# Side-chain changes in a minibinder against a lipoyl-binding domain-containing protein

Our target was a bacterial lipoyl-binding domain-containing protein.

Target sequence: MMTYIATSGGREHRLDVRQDREGLHVRLDDREYPVDLLRVDPSLYSLLIGGRSYEIDVLETEEALVVLVDGQPFQVEIQEEQQRRLRAAAGKGETKTGKRIVTAPMPGKVVKLLVKPGDAVQPGDGVVVVEAMKMENELKASTAGTVKEVRVEEGKAVSGGEVLVVIE

Starting binder: QDLRENVKNFKGLSKKQQRIFVAIFSVVIFFVKNGKFKGMSDEAVRALIKYFYKDPDDPQNKRLIKDLYRGLEKRQ

This is the structural model for those sequences.
Amino acid sequence: MMTYIATSGGREHRLDVRQDREGLHVRLDDREYPVDLLRVDPSLYSLLIGGRSYEIDVLETEEALVVLVDGQPFQVEIQEEQQRRLRAAAGKGETKTGKRIVTAPMPGKVVKLLVKPGDAVQPGDGVVVVEAMKMENELKASTAGTVKEVRVEEGKAVSGGEVLVVIE
Amino acid sequence: QDLRENVKNFKGLSKKQQRIFVAIFSVVIFFVKNGKFKGMSDEAVRALIKYFYKDPDDPQNKRLIKDLYRGLEKRQ
Repeated sequence: MMTYIATSGGREHRLDVRQDREGLHVRLDDREYPVDLLRVDPSLYSLLIGGRSYEIDVLETEEALVVLVDGQPFQVEIQEEQQRRLRAAAGKGETKTGKRIVTAPMPGKVVKLLVKPGDAVQPGDGVVVVEAMKMENELKASTAGTVKEVRVEEGKAVSGGEVLVVIE
Repeated sequence: QDLRENVKNFKGLSKKQQRIFVAIFSVVIFFVKNGKFKGMSDEAVRALIKYFYKDPDDPQNKRLIKDLYRGLEKRQ
């Protein structure tokens, strides 16, 4: 059995995935669901659950997945619980795996700066809010440190991959 | 070529593929089936469509754009 933490819109929930001779089972909130998942194309899936079939498209970004169910998009992050625990146990001062830069995941506009040069941050601290196509994204520090520089201003347009904040 | 796969060995999948599967399970069970979220607003969906039009010749973007428009049509 493998345990995952799914995060969307700042909310977390826990999924347990197990497989036996009858198939794949997913547990959420003390309920277990037998599932049958087919990959139709590289980014297109069919999920059978509870006697109903769902058509699903998946777009992978660097930090998150966008999952479309019947044309309805949802942004979600997935972490293995065990890997999350190992990261937390080793994360006293961040060893070397955290990124020292915060980048825009897509083109957008800076809505709000949440930090200034000299501020201390921890992993998960909000750094800047970027609006992309009327979706506000709070970008977060991946590592503990001190903000070295902020390369953008509120109201400015940013490109995908553009470095917004540098942490040292 | 068999373009359909029935996943029979979840632990044998790459970590990337496992995350994709779990993301699918999470969205369908928690947000859609249990009624916790209704999805993005029409405005947000149209904004997402505009984002993918940045590279409209990408086959994945073409399919995503088509599916997003279809989802908007179903809301009418």

Every structure and shift in binding here was computed from a model, not measured.

## p.Ile24Val and p.Phe30Leu

The first mutant paired p.Ile24Val with p.Phe30Leu and scored level with the start, which remained our working design. In the binder's second helix, the shorter Val24 kept target Leu47 and Ile56 but no longer reached Leu37, Tyr45 or Val58. Leu30 lay against target His13 and Leu28, as the phenylalanine had.

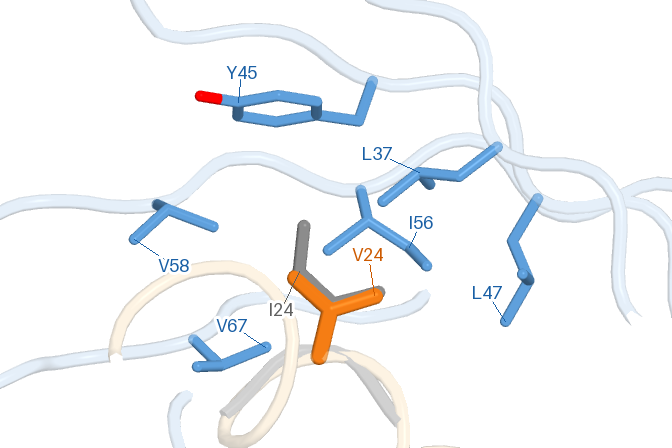
Here is p.Ile24Val, old side chain gray and new orange, with target residues including Tyr45, Leu47 and Ile56 in blue. Dashes in these pictures mark polar contacts in a single prediction; some don't hold up in repeat predictions, and the text doesn't count them.

## p.Phe30Leu

On its own, p.Phe30Leu also left the prediction about where it was, and was set aside. Target His13 and Leu28 stayed covered, which suggested that this patch did not require an aromatic ring.

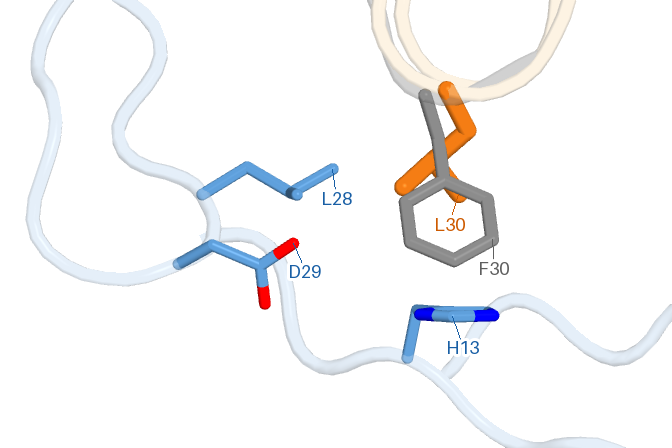
We see p.Phe30Leu beside target His13, Leu28 and Asp29.

## p.Asp67Lys

With p.Asp67Lys, in the fourth helix, the modelled interface improved. Consider the charges: the binder's aspartate had sat close to target Asp57, negative against negative. Lysine formed salt bridges with target Glu55 and Asp57 and leaned on Leu68. Turning repulsion into attraction probably explained the gain, and Lys67 entered the working design.

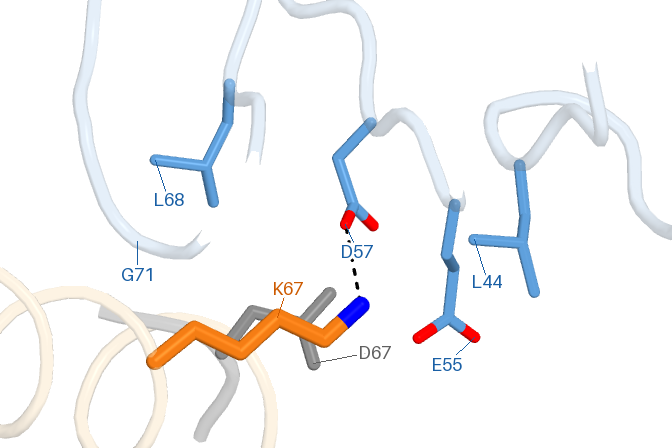
This view shows p.Asp67Lys with target Glu55, Asp57 and Leu68.

## p.Val28Lys

Back in the second helix, p.Val28Lys came out even with the working design and was not kept. Lysine retained the valine's contacts with target Leu47 and Tyr54 but lost Ile56. Its long hydrocarbon stem may have partly stood in for valine.

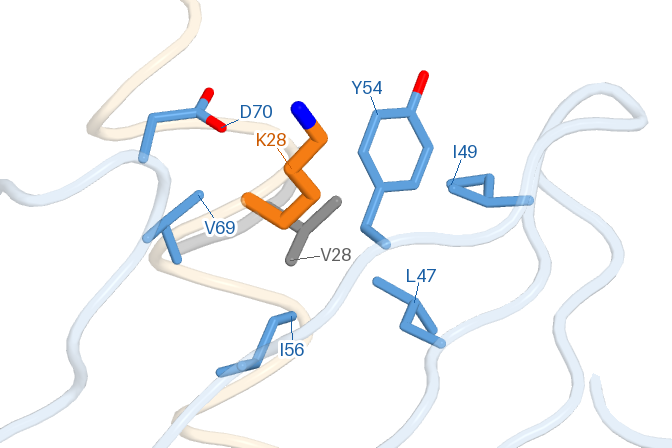
Target Leu47, Tyr54 and Ile56 appear around p.Val28Lys.

## p.Phe31Gly

The p.Phe31Gly mutant scored above the working design and replaced it. The ring, on the second helix, had rested against target Phe74, which glycine only grazed. Elsewhere, binder Lys11, Val27 and Lys36 picked up target Gln19, Val76 and His13, respectively, while binder Ser26 and Lys67 lost some packing. Perhaps removing bulk let the binder settle differently; the local contacts alone did not explain the gain.

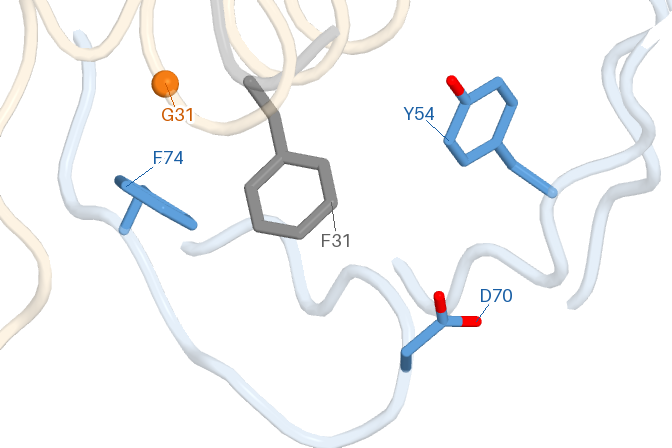
Here p.Phe31Gly is drawn with target Tyr54, Asp70 and Phe74.

## p.Phe52Leu

In the third helix, p.Phe52Leu came out ahead in the prediction and was carried forward. Both side chains met target Leu59, so that contact offered no clear reason. Binder Val27 and Leu64 gained packing against target Val69 and Leu68, but other contacts disappeared, including a salt bridge from binder Lys36 to target Asp29.

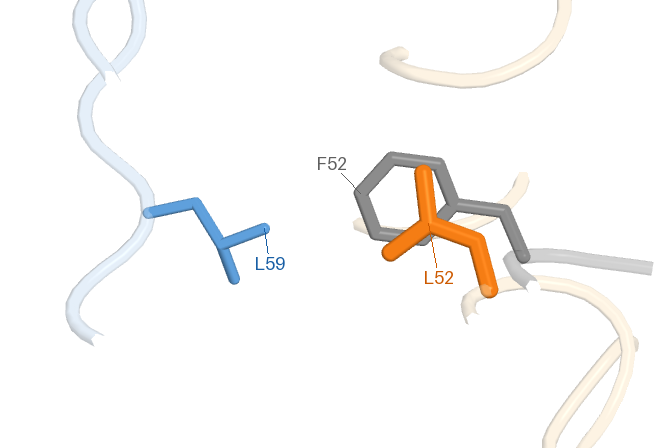
This close-up shows p.Phe52Leu next to target Leu59.

## p.Lys50Ala

The change p.Lys50Ala made no real difference to the prediction, so the working design stood. Lysine had reached from the third helix to Met133 in a target loop, whereas alanine found no lasting partner. That contact seemed dispensable, though new ones from binder Val7 and Gln17 may have compensated.

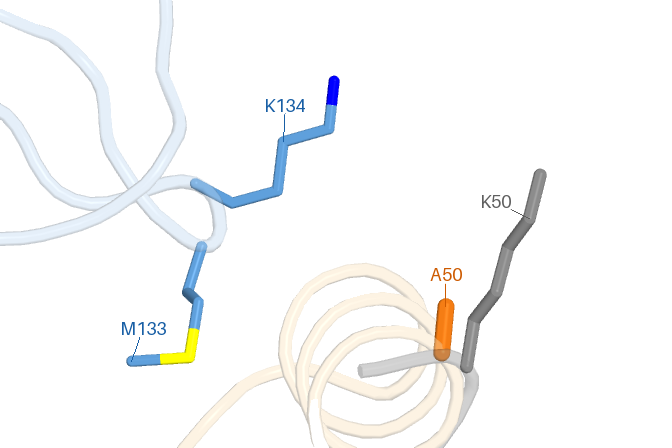
We see p.Lys50Ala with target Met133 and Lys134.

## p.Lys16Gln

Next, p.Lys16Gln scored alongside the working design and was left behind. Near the beginning of the second helix, a salt bridge to target Glu60 became a hydrogen bond. A neutral polar partner apparently served about as well as a charged one.

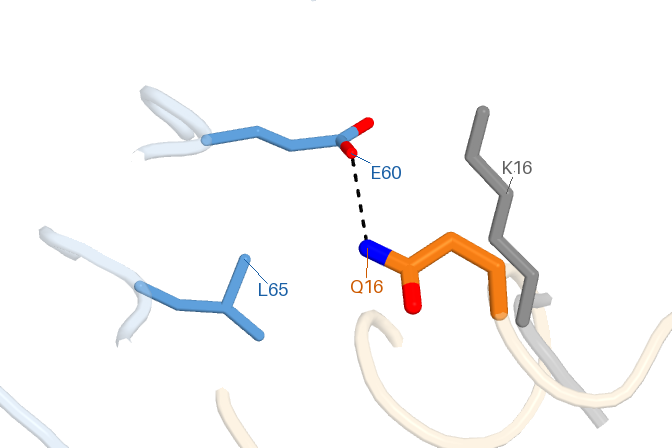
Target Glu60 and Leu65 accompany p.Lys16Gln.

## p.Lys15His

Next door, p.Lys15His neither improved nor worsened the modelled interface appreciably, and was not adopted. Lysine had formed a salt bridge with target Glu80, which histidine scarcely reached. That pairing probably contributed little.

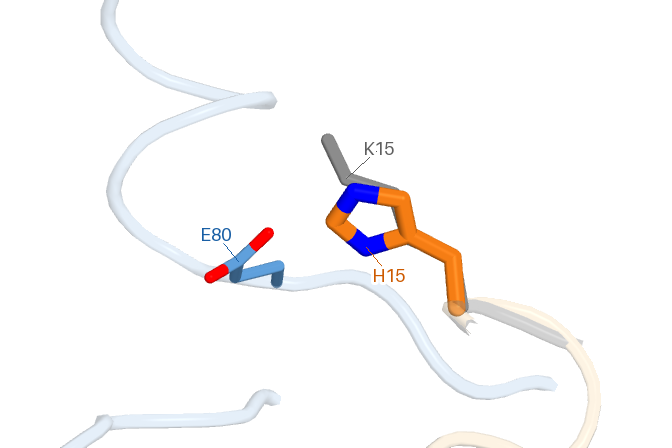
Here p.Lys15His appears beside target Glu80.

## p.Lys38Gly and p.Met40Trp

Together, the loop changes p.Lys38Gly and p.Met40Trp came out level, and neither was retained. Binder position 38 only skimmed the target in either form. Tryptophan kept packing against target Pro73 and reached Val66 and Met106, but gave up the methionine's contact with Phe74 and its backbone hydrogen bond to Pro73. Gains and losses may have cancelled.

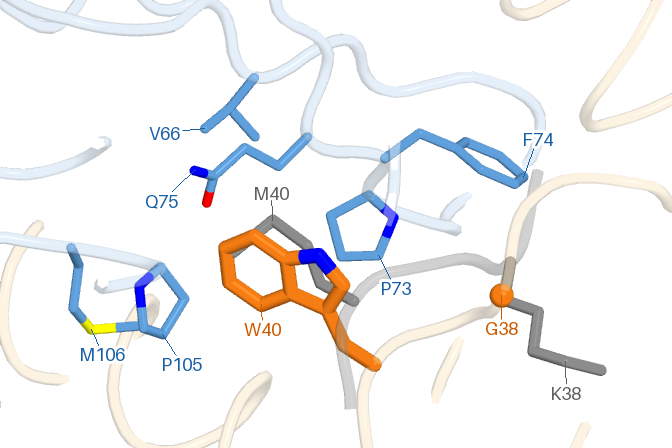
This view shows p.Met40Trp and p.Lys38Gly with target Val66, Pro73, Phe74 and Met106.

## p.Phe30Leu and p.Gly71Tyr

When p.Phe30Leu was combined with p.Gly71Tyr, the modelled interface improved, and both joined the working design. Leu30 kept target His13 and Leu28 but lost Leu15, which binder Ser26 picked up. In the fourth helix, where glycine had made no consistent contact, tyrosine lay against target Gln72 and Pro73. That added surface was a plausible cause, since p.Phe30Leu had been neutral earlier, but the tyrosine was never tested alone.

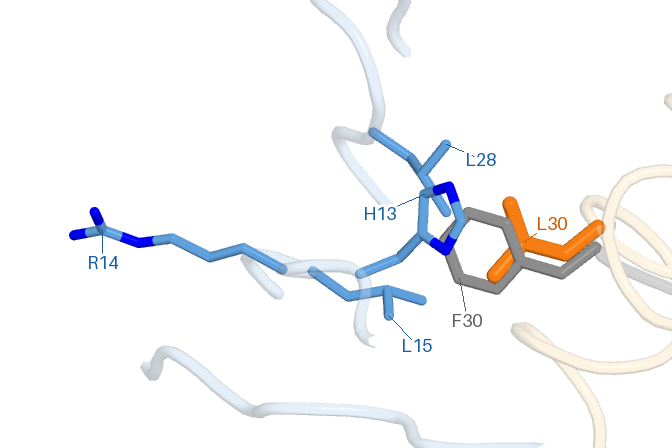
We see p.Phe30Leu among target His13, Leu15 and Leu28.

## p.Ile24Leu and p.Met40Gln

The mutant carrying p.Ile24Leu and p.Met40Gln scored below the working design and was dropped. Leu24 lost target Leu47, and its binder neighbour Phe25 lost target Leu37. Gln40 preserved the methionine's contacts with target Pro73, Phe74 and Gln75, backbone hydrogen bond included. Altered branching at position 24 could have loosened the packing, or a polar amide at 40 could have suited its partners less well; the pair did not tell us which.

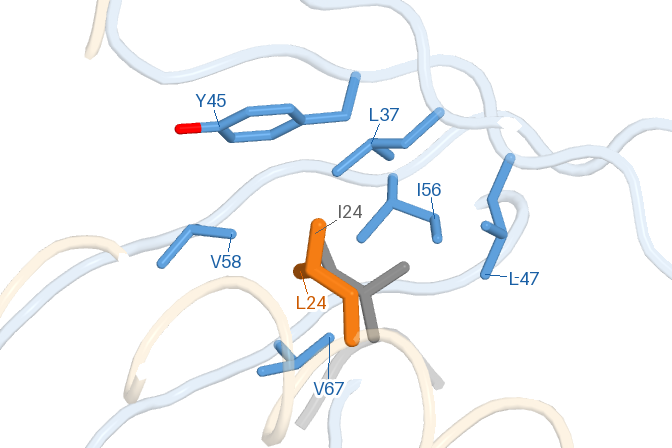
Here p.Ile24Leu is shown with target Leu37, Tyr45, Leu47 and Ile56.

## p.Lys36Glu

Reversing a loop charge with p.Lys36Glu gave a near tie in the prediction, and the working design kept its lysine. Glutamate stayed against target His13 but exchanged a salt bridge with Asp29 for one with Arg11, losing the backbone hydrogen bond to that arginine. The target seemed to offer a partner for either charge.

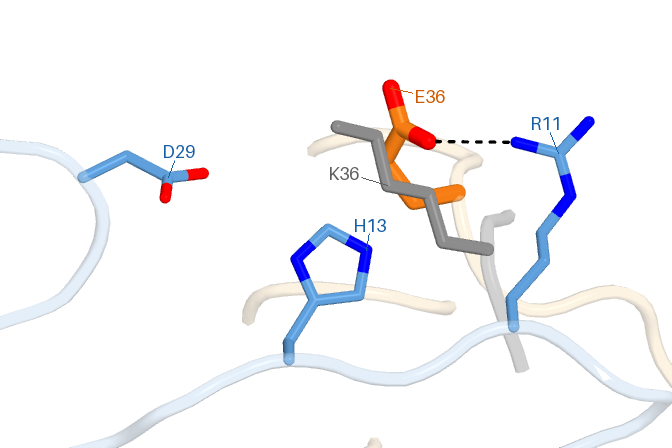
Target Arg11, His13 and Asp29 are drawn around p.Lys36Glu.

## p.Arg4Leu

In the first helix, p.Arg4Leu scored on a par with the working design and went no further. Arginine had only brushed target Leu38, and leucine made similarly faint contact with Leu38 and Arg39. The position was probably too peripheral to matter much.

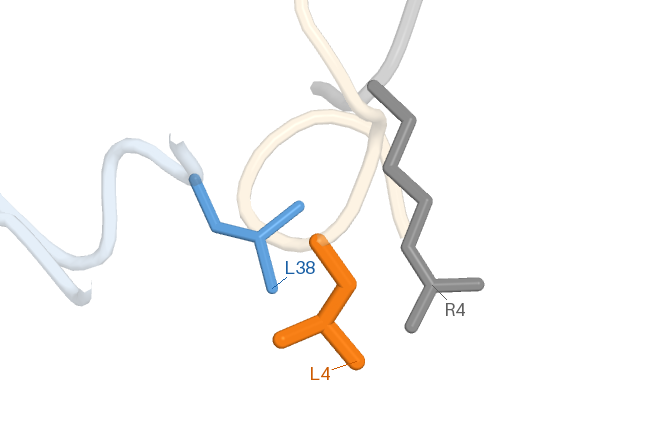
With the old binder laid onto the new pose, p.Arg4Leu appears beside target Leu38.

## p.Val45Ser

The third-helix change p.Val45Ser came out neither ahead nor behind, and was not taken up. Both valine and serine hardly met target Pro73, so there was presumably little hydrophobic contact to lose.

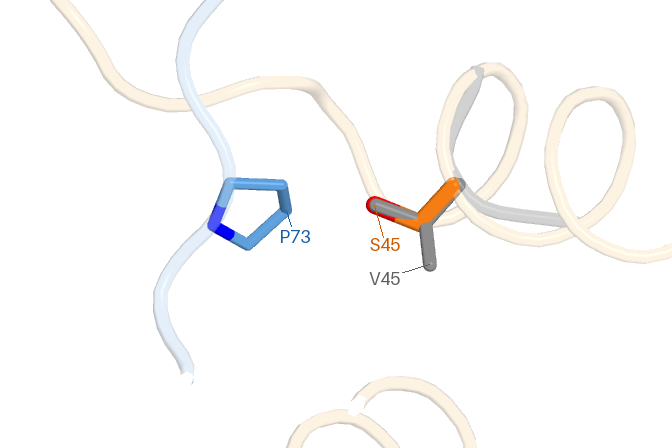
We see p.Val45Ser near target Pro73, with the old binder superimposed on the new pose.

## The resulting design and what this target wanted

The best design overall carried p.Phe30Leu, p.Phe31Gly, p.Phe52Leu, p.Asp67Lys and p.Gly71Tyr. It scored far above the start, and its interface was predicted with confidence.

Final binder: QDLRENVKNFKGLSKKQQRIFVAIFSVVILGVKNGKFKGMSDEAVRALIKYLYKDPDDPQNKRLIKKLYRYLEKRQ

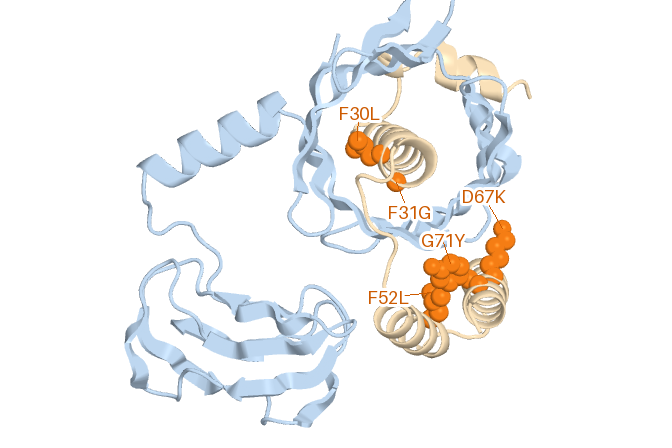
The whole complex shows the target in pale blue and the binder in pale orange, with side chains that differ from the start as orange spheres.

So what did the predictions favor? At the centre was a hydrophobic second helix laid across the target's strands, through binder Ile20, Phe21, Ile24, Phe25, Val27 and Ile29. Binder loops added Phe10, Phe37 and Met40. Most of these positions were never varied, so their importance was inferred from contacts.

On the fourth helix, the predictions favored a positive charge at 67, facing target Glu55 and Asp57, and probably an aromatic side chain at 71, against target Gln72 and Pro73. Elsewhere, smaller did better: glycine at binder position 31 and leucine at 52. Binder positions 4, 15, 16, 28, 30, 36, 45 and 50 tolerated the replacements tried.

The things to avoid, by these predictions, were an acid at binder position 67, phenylalanine at 31 or 52, and the combination of leucine at 24 with glutamine at 40.